Researcher: A lone tyrosine sits among the acidic and nonpolar residues of this site on a signal transduction histidine kinase from Eubacteriales.

The target, possibly a single domain, is: MTFTEKIEDILPEIDIDTGLMYCGDDEELFEEVVGEFIDGEMTASIEENYENENWKNYQIQVHAVKGTSLTIGAKKLHEEAMEIEQSVKKGDVDFAKEHHEAFMSHYKNVLEGLKRCIE

The starting minibinder is: MSEEEVLEEAAEKLKRIATKILRRRLEKEGLKYEDVPEEKQEEYLVEIYRDVLKDFDALLIALAKRYLGSREEAKKFVAKVRSQ

Folding the sequences together gives this model.
């Protein structure tokens, strides 16, 4: 199976057309970008900043997930990150607290699925 | 490959990516890229880089890594370019 065929099978929520567009329709680059999405993941540090109520650093990291998620076509994860980032910018930490667990669970699920596609 | 050559190659690839993004945006409005004056094409491409691509760390690092061969060197290069 090709890399993109594995994504369609394992993690169909990924909008492959969008991810390829941001990679210039270069499938090899797309696979490399997904590899960097995995290698640069921030789940432990995001959780640490959340637990310490360090909202400035939390916002910075969620912003990074927002950007990298869109690059690979993870549109739902991108939207979740965007909503949390926007709420924290406005000082609405209650929204972030309400959505953090689901966001992190989804982020980890995407990472796990993509790791299976690269093997 | 020198840093100047890496910058040139990465910039060329990013321009091609930005052009594809612009084509998709124009198509959604019923417009063709070729019907946009060249000066406006350049303006829109700069806007797409500034507003969309500049913050795509995974993409920027992956591009730099192609030429530098090392993830750590690619991260340093991207950070250096962003600080300028």
């Amino acid at each position: 199976m090709t890399f993109t065929e594995k994504i369609e099978d394992i993690l169909p929520e990924i909008d492959i057309d969008t991810g390829l567009m941001y990679c210039g329709d270069d499938e090899e680059l797309f696979e490399e970008v997904v590899g960097e999405f995995i290698d640069g993941e921030m789940t432990a540090s995001i959780e640490e900043n959340y637990e310490n109520e360090n909202w400035k650093n939390y916002q910075i990291q969620v912003h990074a997930v927002k950007g990298t998620s869109l690059t690979i076509g993870a549109k739902k994860l991108h939207e979740e990150a965007m909503e949390i980032e926007q709420s924290v910018k406005k000082g609405d930490v209650d929204f972030a607290k309400e959505h953090h667990e689901a966001f992190m669970s989804h982020y980890k699920n995407v990472l796990e699925g993509l790791k299976r596609c690269i093997e | 490959m020198s840093e100047e050559e890496v910058l040139e190659e990465a910039a060329e690839k990013l321009k091609r990516i930005a052009t594809k993004i612009l084509r998709r945006r124009l198509e959604k409005e019923g417009l063709k890229y070729e019907d946009v004056p060249e000066e406006k094409q350049e303006e829109y491409l700069v806007e797409i880089y500034r507003d969309v691509l500049k913050d795509f760390d995974a993409l920027l690092i992956a591009l730099a890594k192609r030429y530098l061969g090392s993830r750590e060197e690619a991260k340093k290069f991207v950070a250096k370019v962003r600080s300028q």

Modeller: All structures and binding effects here are computed predictions, not experimental measurements.

Researcher: Binder A62, in helix 3, rests against target E32 and V33. Suppose A62→V were present. Would this become a poorer binder?

Modeller: No, it is predicted to be about as good as before. Valine also reaches target L29 and E36, but contacts elsewhere with G67 and D26 disappear, perhaps cancelling the gain. The starting design remains the template, the running best that each candidate builds on.

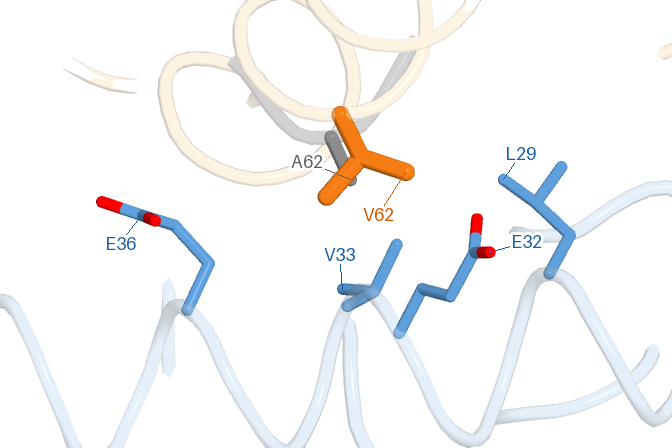
A62→V, with the old side chain gray, the new one orange, and target L29, E32, V33 and E36 blue. The close-ups each come from a single predicted structure, whose polar contacts are dashed; only those that persist from model to model count as bonds in the text.

Researcher: Binder K20, in helix 1, touches target G24 and forms a salt bridge with D25. Does K20→V weaken or strengthen the association?

Modeller: It strengthens it greatly in the model, and joins the template. Valine gives up the bridge and lies against target M21 and G24, suggesting that a compact nonpolar group suits this spot.

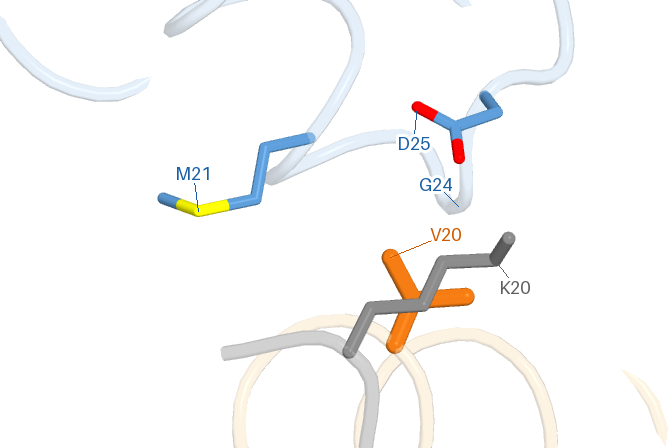
K20→V beside target M21, G24 and D25.

Researcher: Could E9→K in helix 1, Q41→R in helix 2 and E73→K in helix 4, together with A62→V, give a tighter hold? Only A62 has steady target contacts, with E32 and V33.

Modeller: Yes, a tighter predicted hold, so all four are kept. Valine again adds target L29 and E36. The others still make no steady contact, though their positive charge may complement this acidic target. No single edit can be credited.

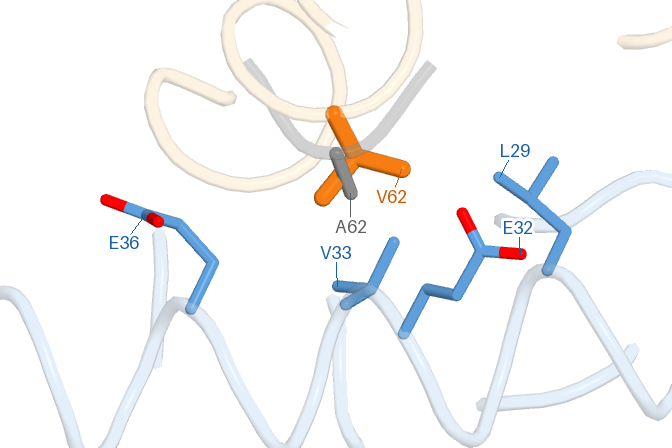
A62→V among target L29, E32, V33 and E36.

Researcher: Binder I21, in helix 1, sits against target M21 and Y22. Explain what I21→M does to binding.

Modeller: It impairs predicted binding, so isoleucine stays. The new methionine keeps target Y22 but loses target M21; a flexible, unbranched chain probably fits less snugly.

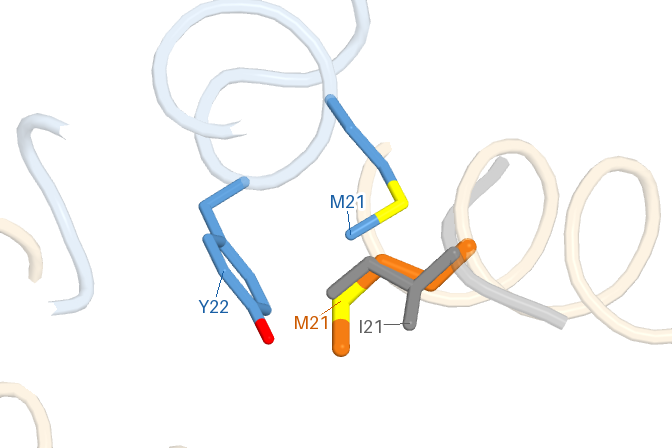
I21→M beside target M21 and Y22.

Researcher: How does I21→R, at that same contact, change affinity?

Modeller: It probably lowers it sharply, by the prediction, and is dropped. Arginine touches both target residues and hydrogen-bonds to the Y22 backbone, so the contacts don't explain the loss. Partly burying a charge may be costly.

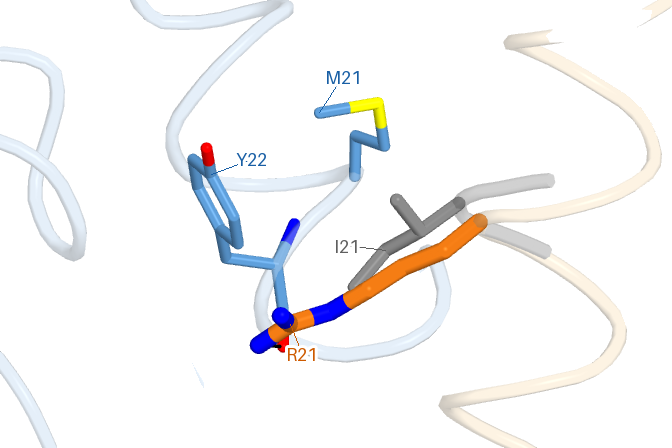
I21→R beside target M21 and Y22.

Researcher: Binder F56, in a loop, lies against target Y22, L70 and T71. Up, down, or flat: binding after F56→N?

Modeller: Flat, as computed, and the template keeps phenylalanine. Asparagine touches only target T71, but its hydrogen bond there may offset the lost nonpolar packing.

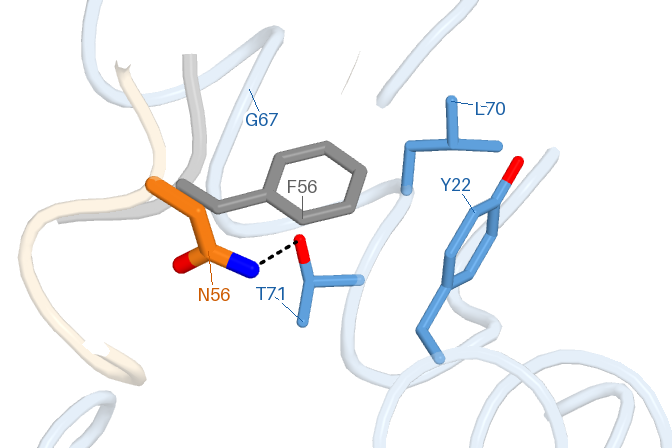
F56→N near target Y22, G67, L70 and T71.

Researcher: Binder R66, in helix 3, forms a salt bridge with target E32. Suppose R66→V were present. Would the binder be poorer?

Modeller: Yes, far poorer in the prediction, so the template stands. Valine only grazes target E32, and is presumably too short and nonpolar to partner a carboxylate.

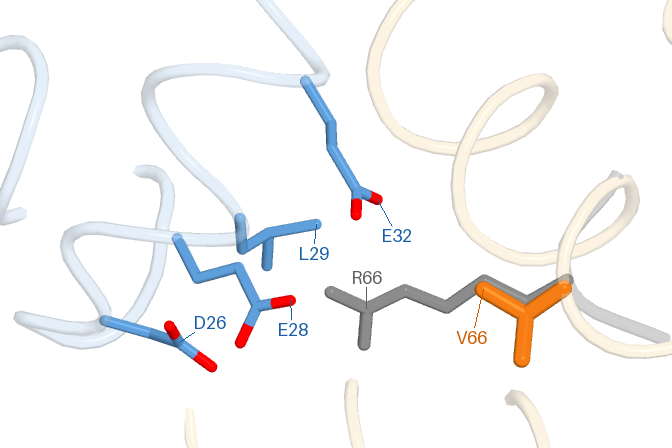
R66→V near target D26, E28, L29 and E32.

Researcher: Binder V62 nestles among target L29, E32, V33 and E36. Does V62→I weaken or strengthen the association?

Modeller: It weakens the modelled association, so valine stays. Isoleucine keeps the other contacts but loses target L29, hinting that the extra bulk fits awkwardly.

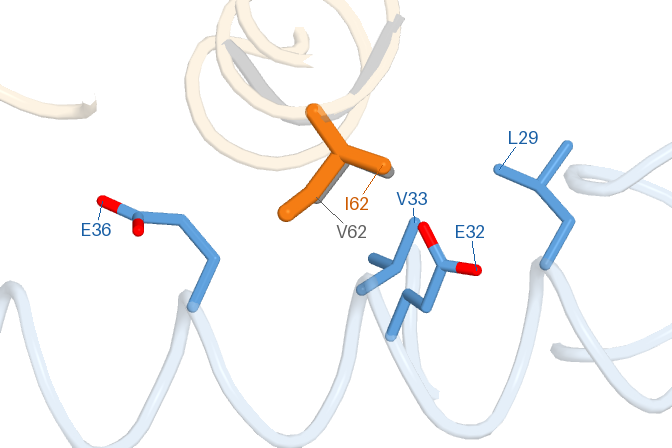
V62→I among target L29, E32, V33 and E36.

Researcher: Could R66→H, replacing the arginine paired with target E32, tighten the hold?

Modeller: Yes, a tighter hold is predicted, and histidine enters the template. It hydrogen-bonds to target E32, while binder F56 regains target G67. Considering valine's result, this position seems to need a polar partner for E32, though not necessarily a charged one.

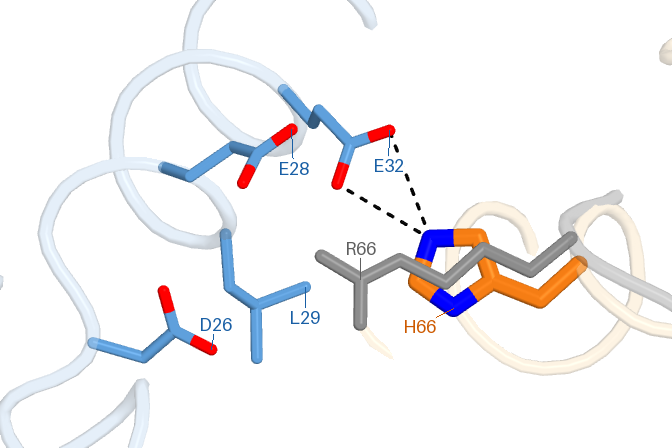
R66→H near target D26, E28, L29 and E32.

Researcher: Binder R71, in helix 4, lies along target E36 and D39, with a salt bridge to the first and a hydrogen bond to the second's backbone. Explain what R71→Y does.

Modeller: It severely impairs computed binding and is not kept. Tyrosine merely brushes target E36, and binder A58 loses target T68. A neutral ring probably cannot replace arginine's charge and hydrogen bonding.

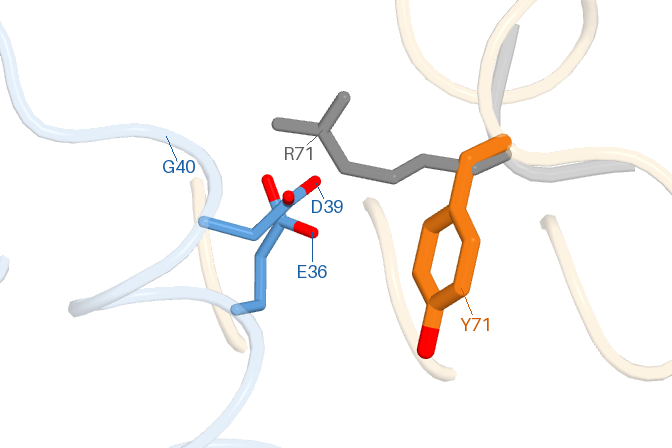
R71→Y near target E36, D39 and G40.

Researcher: In binder helix 3, A58 touches target E36 and T68; L59 touches L29 and V33; V62 touches L29, E32, V33 and E36; and H66 bonds to E32. How do A58→R, L59→F, V62→R and H66→K together change affinity?

Modeller: They are expected to lower it greatly, and the template is unchanged. The candidate has no reliable placement on the target, so its contacts are unknown. Several larger side chains may overcrowd this face.

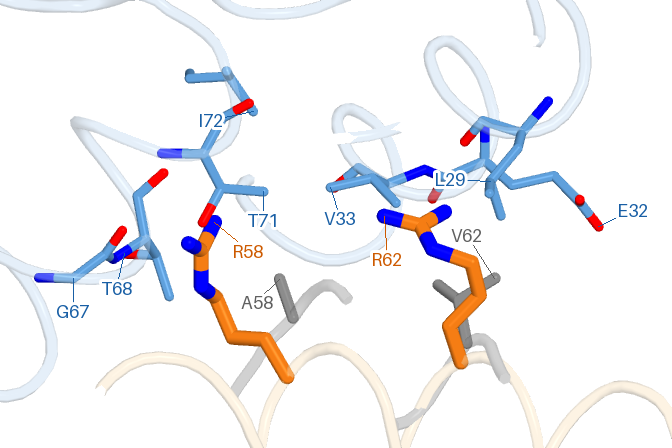
V62→R and A58→R, overlaid on the template's pose, near target L29, E32, V33, T68 and T71.

Researcher: Binder L7, in helix 1, and D51, in helix 2, have no lasting target contacts. Up, down, or flat: binding after L7→K with D51→M?

Modeller: Up, in the model, and both carry forward. Methionine settles against target Y22 as binder V52 leaves it, and binder D55 gains a hydrogen bond to target H63. Lysine finds no steady partner. The new packing, the more positive charge, or both could be responsible.

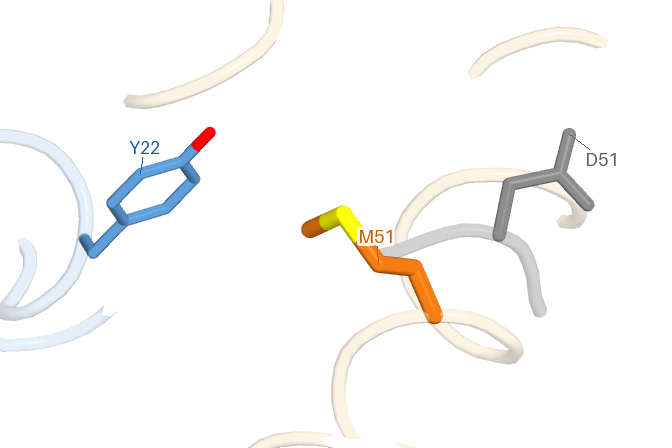
D51→M beside target Y22.

Researcher: Binder V62 now touches target E32, V33 and E36, while R71 holds target E36 and D39. Suppose V62→L and R71→Y were present. Would the binder be poorer?

Modeller: Yes, much poorer by prediction, and neither is kept. The binder shifts, leucine loses target E32, and tyrosine makes no steady contact. R71→Y was damaging alone and may account for much of this.

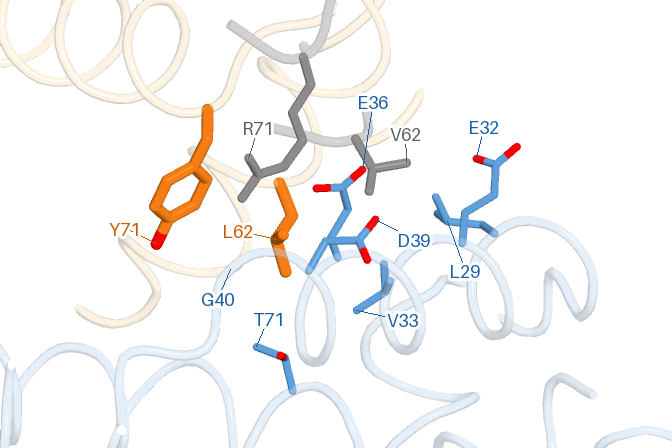
V62→L and R71→Y near target E32, V33, E36 and D39.

Researcher: Binder F56 meets target Y22, L70 and T71; A58 meets E36 and T68; V62 meets E32, V33 and E36; and H66 meets E32. Does combining F56→N, A58→E, V62→A and H66→R weaken or strengthen the association?

Modeller: It weakens the predicted association greatly, so the template stays. Asparagine bonds to target T71, alanine loses E36, and arginine bridges to D26 and E32. The new glutamate lies against target T68 and E36, whose like charge may repel it, but this candidate doesn't isolate that effect.

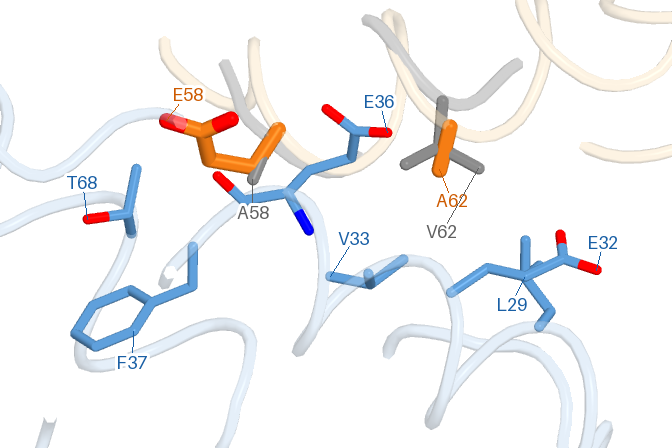
V62→A and A58→E near target E32, V33, E36, F37 and T68.

Researcher: Binder I21 contacts target M21 and Y22, and binder I61, in helix 3, contacts target E36. Could I21→V with I61→N give a tighter hold?

Modeller: No, the modelled hold is looser, and both are dropped. Each keeps its partners, and asparagine adds a hydrogen bond to target E36, but binder R24 loses its salt bridge to target D17. That loss or the reduced nonpolar surface may matter.

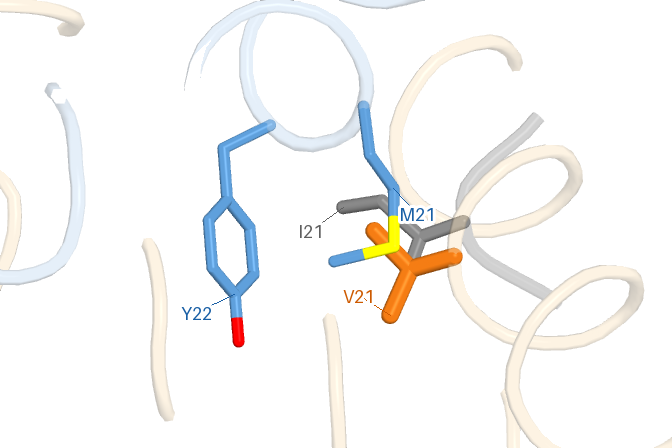
I21→V beside target M21 and Y22.

Researcher: Binder I17, in helix 1, touches target C23 and G24; L59 touches L29 and V33; H66 bonds to E32; and R71 holds E36 and D39. Explain what I17→H, L59→W, H66→N and R71→T do together.

Modeller: They heavily impair predicted binding, and none is kept. No trustworthy bound arrangement emerges, so contacts cannot explain it. Tryptophan's bulk and the missing arginine are plausible causes.

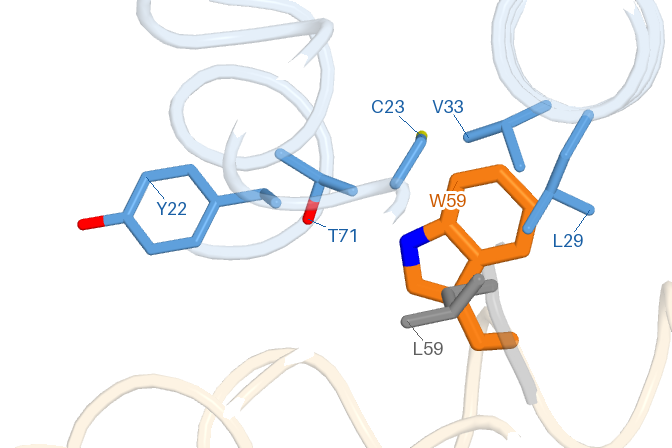
L59→W, overlaid on the template's pose, near target Y22, C23, L29, V33 and T71.

Researcher: Which design is best overall?

Modeller: The template carrying L7→K, E9→K, K20→V, Q41→R, D51→M, A62→V, R66→H and E73→K, which is predicted to bind far better than the start.

Its sequence is: MSEEEVKEKAAEKLKRIATVILRRRLEKEGLKYEDVPEEKREEYLVEIYRMVLKDFDALLIVLAKHYLGSREKAKKFVAKVRSQ

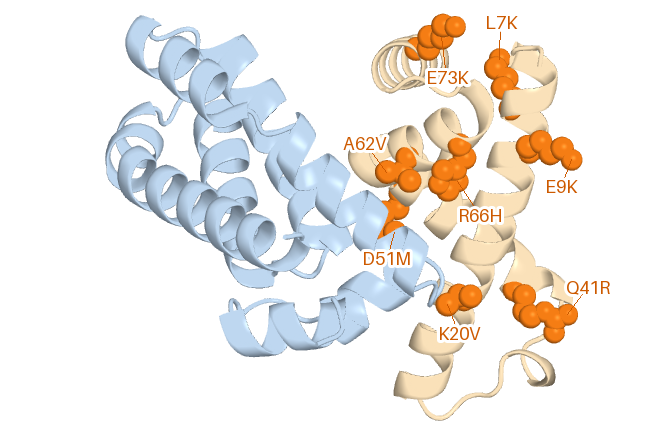
The final complex, with the target pale blue, the binder pale orange, and side chains that differ from the start as orange spheres.

Researcher: What does this target want from a binder?

Modeller: Around target M21, Y22 and G24, the predictions favor nonpolar binder residues: valine at 20, isoleucine at 21 and possibly methionine at 51. Binder position 56 accepts phenylalanine or asparagine. Against the target helix bearing L29, V33 and E36, they favor a closely packed face of binder A58, L59, I61 and V62, though only 62 is varied alone. The target's acids call for polar partners, histidine at 66 for E32 and arginine at 71 for E36 and D39, and extra positive charge elsewhere may help.

The predictions argue against methionine or arginine at binder position 21, anything bulkier than valine at 62, valine at 66, giving up arginine at 71, and loading helix 3 with several large side chains at once.